# Side-chain replacements in a minibinder against a RusA family endonuclease

The target is a RusA family crossover junction endodeoxyribonuclease from *Paenibacillus*.

Target sequence: MIKFTVYGEPVAQGRPRASTATGFVKMYDPAKSRHYKDYVRLASREYAPSQPLQGALGLEVIAYRPLTSVIRKSPKKAAAAERGEILPLTSPDADNYLKGITDALKGVMWNDDNQVVDAIVKKRYSAKPRIEISIWEVSA

Starting binder sequence: EEEEEEEEEERLERLESIAMRFARIAQRIAMEAAEIDDETIEMLLAMGEAYSRLEKTKDPKALVKAARKFNLKEFKELLKELEELQ

Co-folded model of the target and the binder:
Amino acid sequence: MIKFTVYGEPVAQGRPRASTATGFVKMYDPAKSRHYKDYVRLASREYAPSQPLQGALGLEVIAYRPLTSVIRKSPKKAAAAERGEILPLTSPDADNYLKGITDALKGVMWNDDNQVVDAIVKKRYSAKPRIEISIWEVSA
Amino acid sequence: EEEEEEEEEERLERLESIAMRFARIAQRIAMEAAEIDDETIEMLLAMGEAYSRLEKTKDPKALVKAARKFNLKEFKELLKELEELQ
């Protein structure tokens, strides 16, 4: 089992979307997503096996987003958020975090994304924003 | 020509090693903090951007700039090593 943490605000895989902020259509923010994936890949290398894992794999990703200002200002809400009692119901979607991390770990932990047969993703709040990653071999 | 390729490969290996050491320091700083404040979030984002540019261009300038901007004691020795590769 490989288990590690990458601290920092999680950045989900970008997807095209319209922007109304300036009256132009902004399809996605590719640089931020790419920079984050490159950093996760770098940080993951010290946990990588000497050879990429073979066979069927499980993956769990927990994306801990920064507390909102409302939550941060209330010690009661901050503690509840840390316990998972206040949950993020806003974008980005959980599956976009999973997609980004899967892309980042390809070539480091495994060579083929098809090897990931069990996938779990969670999104949470925390005063310590981070991604927690767990990888295990799936017995046939 | 073979000597130049071997020398460049060694340089790139040193750059990658230094980048990993910067990342480890930044991650340790974040791990040891009781809470991660906006300044630390900005540092981690800037290191990621700088590393991404280093990986693409093989030029350490972005990493040097990011490391200098945050002016951390923990970065001083690595900055000296990185500047030797410019």

All structures and binding effects described here are computational predictions, with no experimental measurement behind them.

## 1. M31W and K56Y

Binder Met31, in helix 1, rests on target Tyr7 and hydrogen-bonds through its backbone to target Lys128. Binder Lys56, in helix 2, lies against the like-charged target Arg34. With both replaced, predicted affinity is lower, and the starting design remains the baseline.

Trp31 keeps the methionine's contacts and Tyr56 still meets Arg34, but binder Met20 loses touch with target Arg45. Any relief of charge repulsion seems outweighed, although neither replacement can be blamed individually.

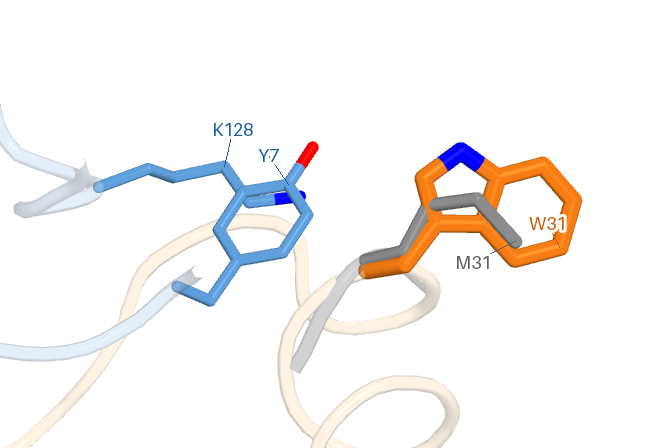
M31W beside target Tyr7 and Lys128, with the old side chain in gray, the new one in orange and target residues in blue. Dashes in these pictures mark polar contacts in a single prediction; the text goes by what most predictions agree on, which may be fewer bonds.

## 2. L44M

Binder Leu44, in helix 2, sits against target Tyr7 and Gly8. The predicted effect of methionine is positive, and this variant becomes the baseline.

Met44 retains those contacts and also reaches target Tyr39, probably because a longer, unbranched chain fits better between the aromatic rings. Binder Met20, Gln27 and Leu45 gain packing with target Glu46, Tyr39 and His35, respectively, while binder Ala30, Glu35 and Ile36 each give up some contact.

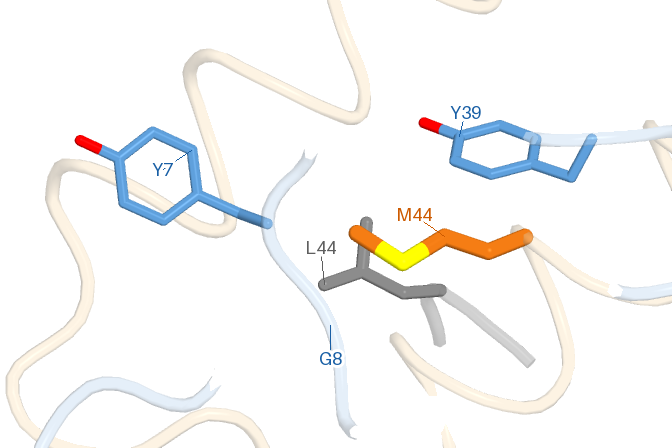
L44M with target Tyr7, Gly8 and Tyr39.

## 3. M31A

This step shortens binder Met31, which touches target Tyr7 and Lys128. Predicted affinity is essentially unchanged, so the baseline stands.

Ala31 preserves both the packing and the backbone hydrogen bond, and binder Ala30 regains a backbone bond to Lys128. The outer part of the methionine apparently contributes little.

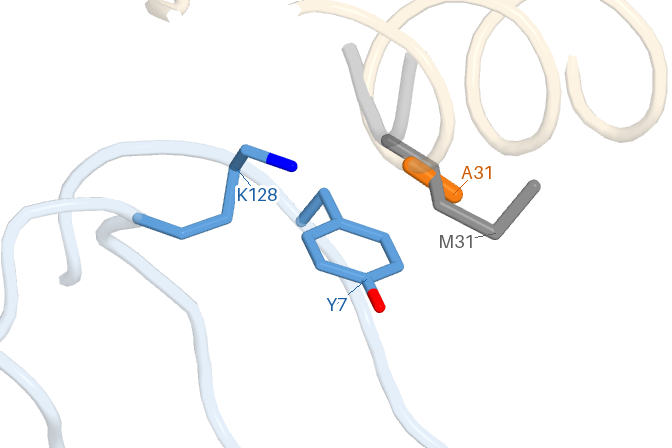
M31A with target Tyr7 and Lys128.

## 4. E16S

Binder Glu16, in helix 1, forms a salt bridge with target Arg45. The calculation is indifferent to serine here, and the replacement is not kept.

Ser16 makes no lasting contact with the target. The bridge therefore seems to be worth little, as is common for ion pairs that compete with water.

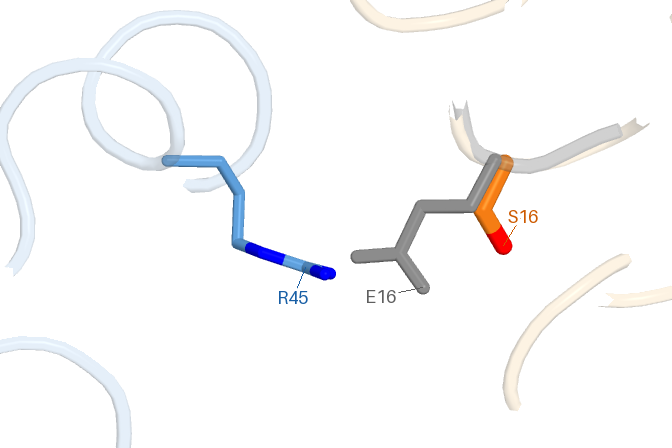
E16S near target Arg45.

## 5. M31K

Lysine takes the place of binder Met31, next to target Tyr7 and Lys128. The predicted effect is neutral, leaving the baseline as it is.

Lys31 reproduces the existing contacts despite its charge. Together with step 3, this suggests that the position works mainly through its backbone and the base of its side chain.

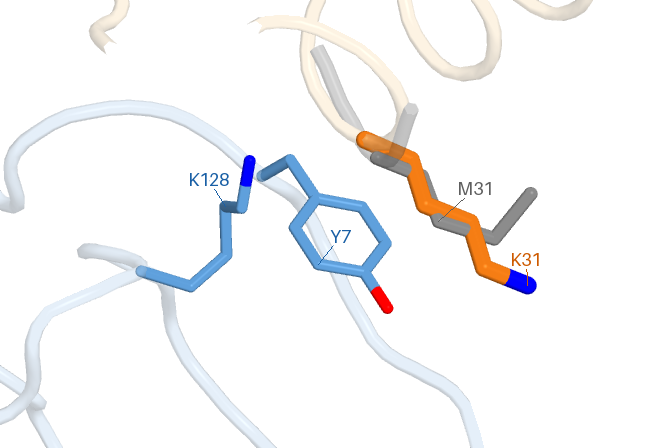
M31K with target Tyr7 and Lys128.

## 6. Q27F

Binder Gln27, in helix 1, nestles against target Val6, Tyr7 and Tyr39, hydrogen-bonding to the Tyr7 backbone and to Tyr39. Phenylalanine is strongly disfavored by the calculation and is discarded.

The variant cannot be placed reliably on the target. A phenyl ring offers none of the amide's hydrogen bonds and may also be too bulky for the site.

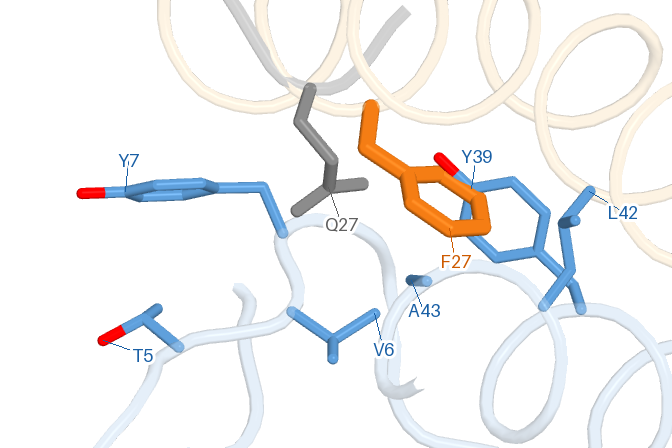
Q27F laid onto the baseline pose, with target residues including Val6, Tyr7 and Tyr39.

## 7. Q27L and I36F

Binder Gln27, the partner of target Tyr7 and Tyr39, is replaced along with binder Ile36, a loop residue touching target Lys128 and Pro129. By the model, this variant is much less likely to bind, and the baseline holds.

No dependable binding mode emerges. Leucine is close to glutamine in size, so the missing polar group is a plausible cause, but Phe36 may share responsibility.

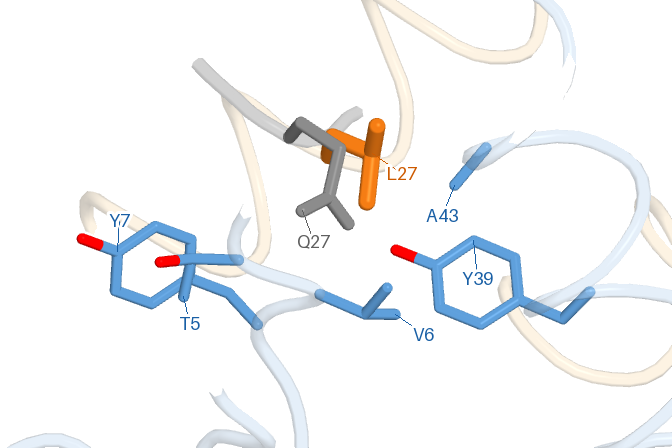
Q27L with target residues including Val6, Tyr7 and Tyr39.

## 8. E55Y

In the baseline, binder Glu55 in helix 2 forms a salt bridge with target Arg41. Tyrosine has a negative predicted effect and is not adopted.

Tyr55 finds no stable partner. Binder Ala19 gains contact with target Leu42, and binder Ser52 hydrogen-bonds to target Asp38, but these gains apparently do not make up for removing an acid from a basic patch.

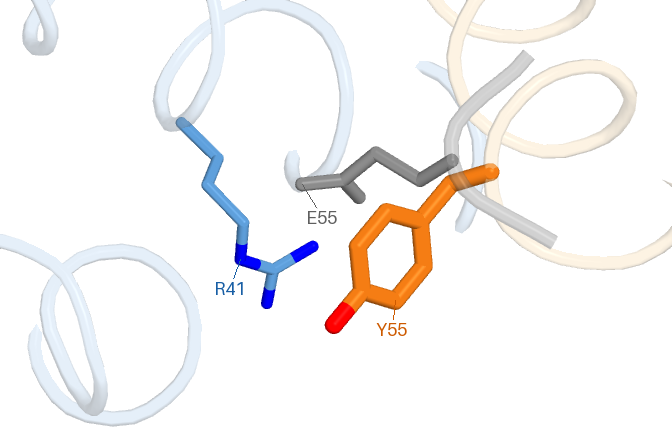
E55Y near target Arg41.

## 9. I36Y and E49F

Binder Ile36 contacts target Lys128 and Pro129, while binder Glu49, in helix 2, leans on target His35. The pair of aromatic replacements is disfavored by the calculation, so the baseline is retained.

Phe49 stays on His35, whereas binder Tyr36 leaves the isoleucine's partners for target Glu9. That displacement could explain the result, though neither change is tested alone.

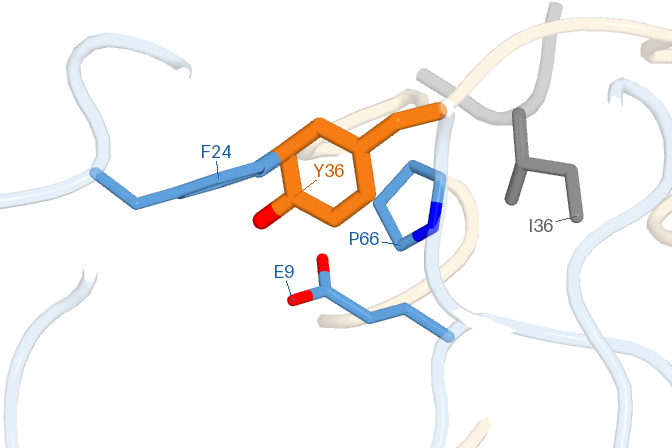
I36Y with target Glu9, Phe24 and Pro66, the old binder laid onto the new pose.

## 10. E16L

Leucine replaces binder Glu16, the salt-bridge partner of target Arg45. Predicted affinity is higher, and the replacement joins L44M in the baseline.

Leu16 only grazes Arg45, and the gains appear in helix 2. Binder Glu55 now pairs with Arg45, binder Tyr51 meets target Arg41, and binder Ser52 hydrogen-bonds to target Asp38. Removing the acid may free Arg45 for another partner, but serine also removes it without benefit. Side-chain size or helix propensity may matter as well.

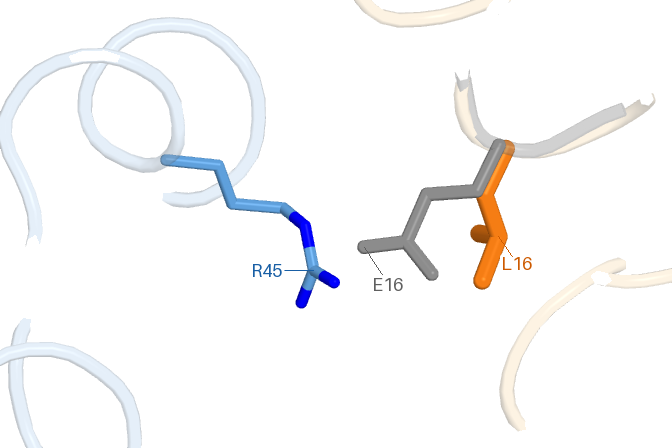
E16L near target Arg45.

## 11. Y51K and S52D

Binder Tyr51, in helix 2, covers target Arg41, Leu42 and Arg45 and hydrogen-bonds to Arg45. Its neighbor Ser52 hydrogen-bonds to target Asp38. The predicted effect of replacing both is strongly negative, and neither is carried forward.

The model finds no convincing arrangement for the complex. Lysine would face arginines and aspartate would face aspartate, so repulsion at either site, or loss of the ring, could be responsible.

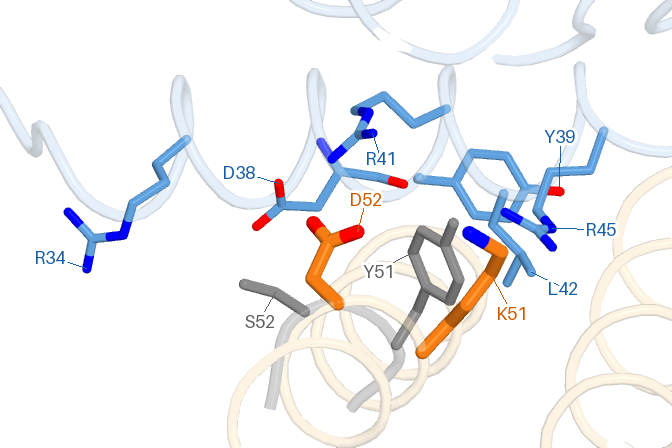
Y51K and S52D laid onto the baseline pose, with target residues including Asp38, Arg41, Leu42 and Arg45.

## 12. G48E and E55D

Binder Gly48, in helix 2, lightly brushes target His35, Asp38 and Tyr39. Binder Glu55 bridges to target Arg41 and Arg45. Predicted affinity is far lower with the two replacements, and the baseline is unchanged.

The variant's position on the target is uncertain. Glycine probably lets the helices approach closely, whereas glutamate adds bulk and negative charge beside Asp38. The shorter Asp55 may also reach the arginines poorly.

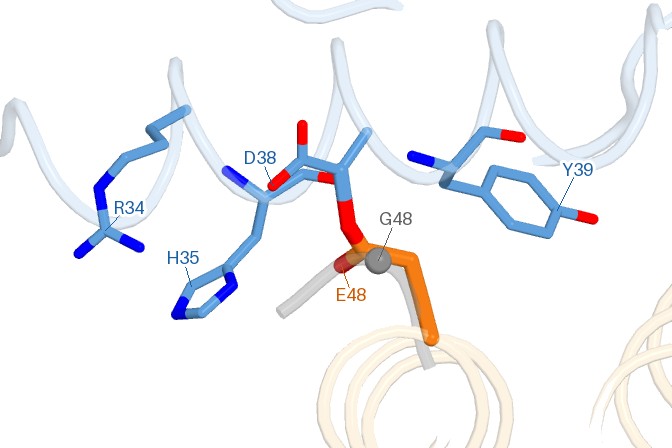
G48E with target Arg34, His35, Asp38 and Tyr39.

## 13. Q27G and E32Y

This step removes the side chain of binder Gln27, which bonds to target Tyr7 and Tyr39. It also replaces binder Glu32, a helix 1 residue with no persistent target contact. The combination is much less likely to bind, by the model, and is dropped.

Gly27 scarcely meets the target. Binder Tyr32 settles against target Lys128 and some packing appears elsewhere, but binder Met31 and Ala33 lose their backbone bonds to Lys128, and binder Ala30 leaves Tyr7. Loss of the glutamine is the likelier cause, consistent with steps 6 and 7.

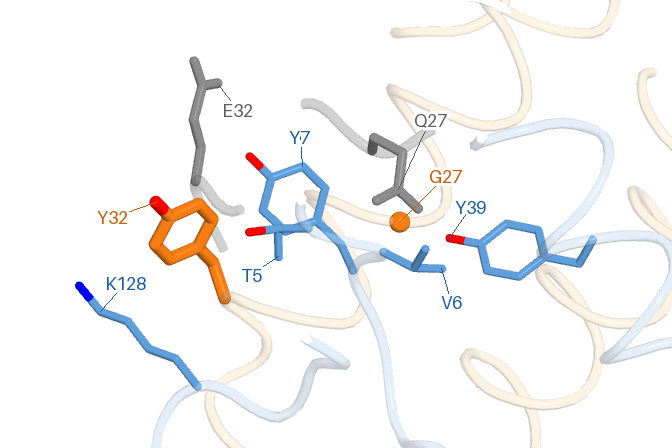
Q27G and E32Y with target residues including Tyr7, Tyr39 and Lys128.

## 14. A23Q and R24N

In helix 1, binder Ala23 rests on target Leu42, and binder Arg24 forms a salt bridge with target Glu46. The calculation strongly disfavors this pair of replacements, leaving the baseline in place.

No trustworthy complex is obtained. Glutamine may crowd a snug nonpolar contact, and asparagine lacks arginine's charge and reach. The two effects cannot be separated.

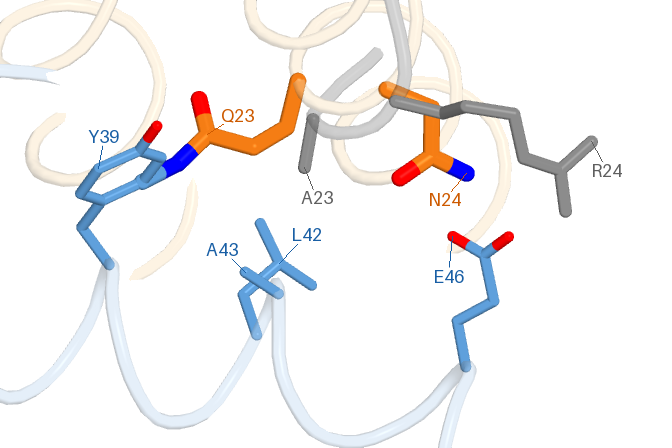
A23Q and R24N with target Tyr39, Leu42, Ala43 and Glu46.

## 15. L45H and G48L

Binder Leu45, in helix 2, lies against target Lys32, His35 and Tyr36, while binder Gly48 skims target His35, Asp38 and Tyr39. Predicted affinity falls sharply when both are replaced, and the variant is set aside.

Its placement is unresolved. As in step 12, a side chain at binder position 48 may hold the helices apart, although histidine could also be a poor substitute for the leucine's packing.

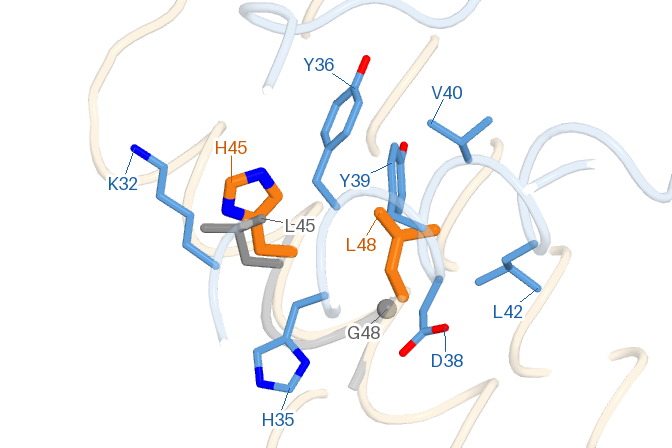
L45H and G48L laid onto the baseline pose, with target residues including Lys32, His35, Tyr36 and Tyr39.

## 16. A19S and A30S

Binder Ala19 and Ala30, both in helix 1, touch target Leu42 and Tyr7, respectively. Serine at both sites has no appreciable predicted effect, so the alanines stay.

Ser19 loosens from Leu42, while Ser30 remains on Tyr7 and adds a backbone bond to target Lys128. Binder Ile36 regains Tyr7, and binder Glu55 loses target Arg45. These small changes may offset one another.

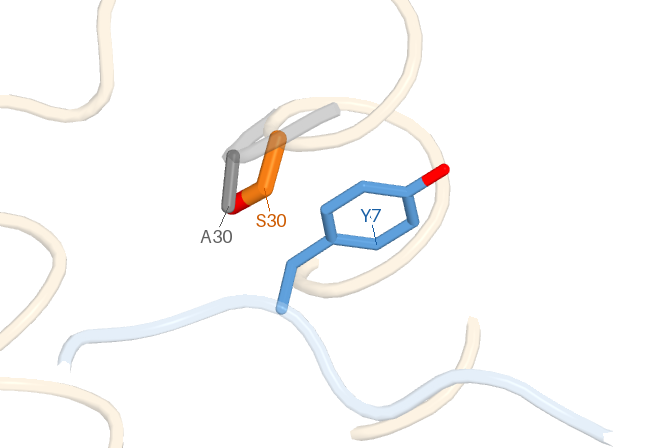
A30S beside target Tyr7.

## 17. A26L and M31A

Binder Ala26, in helix 1, makes only glancing contact with target Tyr39, and binder Met31 meets target Tyr7 and Lys128. The pair is favored by the calculation, and both replacements enter the baseline.

Leu26 is still marginal to Tyr39, and Ala31 keeps the methionine's contacts. Binder Ala23 gains Tyr39, Ile36 gains Tyr7, and Ala30 bonds through its backbone to Lys128, while binder Glu55 loses target Arg41. M31A alone is neutral on an earlier baseline, which points toward Leu26 or the combination. The leucine's own target contact does not explain the gain.

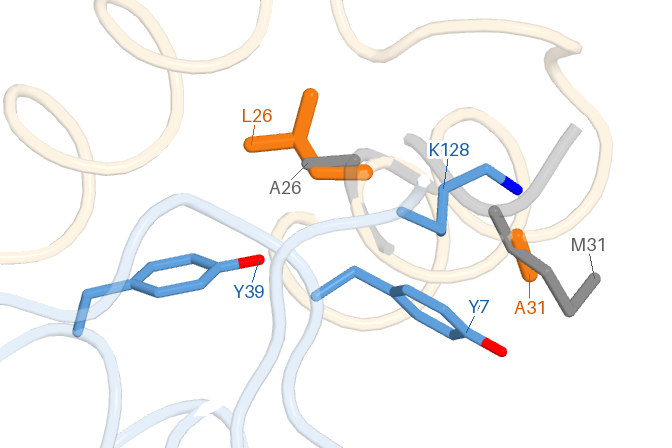
A26L and M31A with target Tyr7, Tyr39 and Lys128.

## 18. E49K

This step reverses the charge of binder Glu49, which rests on target His35. Predicted affinity stays about level, and glutamate is retained.

Lys49 makes the same contact, suggesting that it depends on the side chain's aliphatic stem more than on its charge.

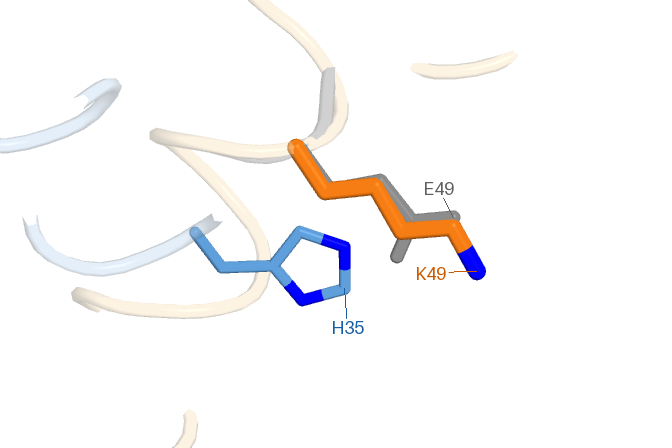
E49K beside target His35.

## 19. L16R

Arginine replaces binder Leu16, which lies at the fringe of target Arg45. By the model, the variant is about as likely to bind, and the baseline keeps leucine.

Arg16 packs against Arg45 despite their like charges. Binder Glu13 forms a new salt bridge to Arg45, perhaps compensating, while binder Tyr51 loses target Arg41. Position 16 evidently need not be hydrophobic.

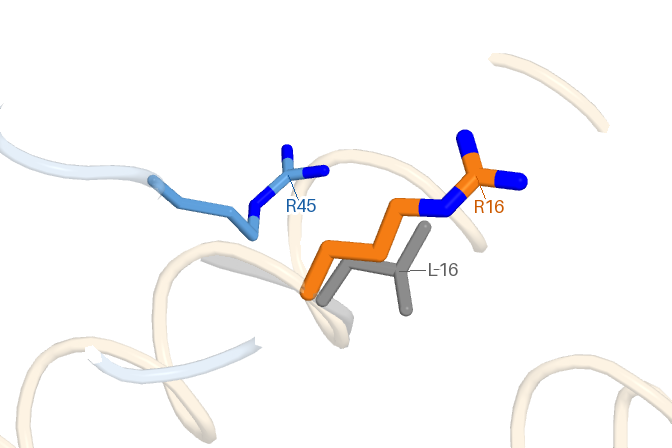
L16R beside target Arg45.

## Final design

The best design carries E16L, A26L, M31A and L44M. Its predicted affinity is far higher than that of the starting binder, and its interface is modelled with confidence.

Final binder sequence: EEEEEEEEEERLERLLSIAMRFARILQRIAAEAAEIDDETIEMMLAMGEAYSRLEKTKDPKALVKAARKFNLKEFKELLKELEELQ

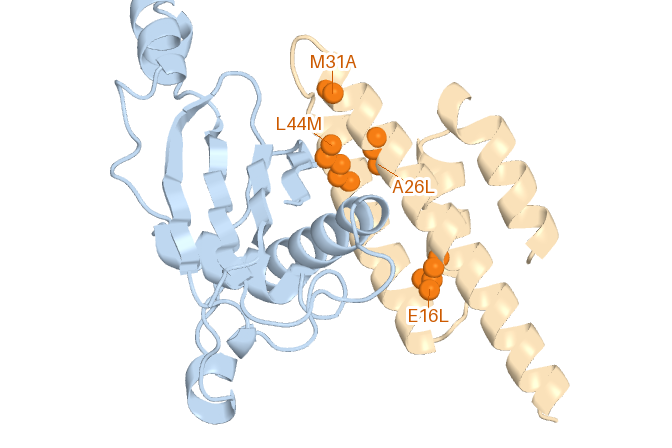
The final complex, with the target in pale blue, the binder in pale orange and side chains that differ from the start as orange spheres.

## What the predictions favor

The predictions favor glutamine at binder position 27, where it combines packing with hydrogen bonds to target Tyr39 and the Tyr7 backbone. Every variant lacking it is strongly disfavored. Methionine is preferred to leucine at binder position 44, spanning target Tyr7, Gly8 and Tyr39. Binder residues 30, 31 and 33 hold target Lys128 through their backbones, so alanine suffices, with binder Ile36 packing alongside.

Along the target helix, the favored designs keep small residues at binder positions 23 and 48 and leucine at 45. They also pair binder Arg24 with target Glu46, Ser52 with target Asp38, and Tyr51 with target Arg41, Leu42 and Arg45. These preferences come from paired replacements and are individually less certain, as is the benefit of binder Leu26.

At the margins, binder position 55 prefers glutamate to tyrosine, position 16 does best with leucine or arginine, and position 49 accepts either charge. The calculations argue against removing the amide at binder position 27, adding bulk where the helices meet closely, and placing acids opposite target Asp38. None of the steps introducing an aromatic residue raises predicted affinity.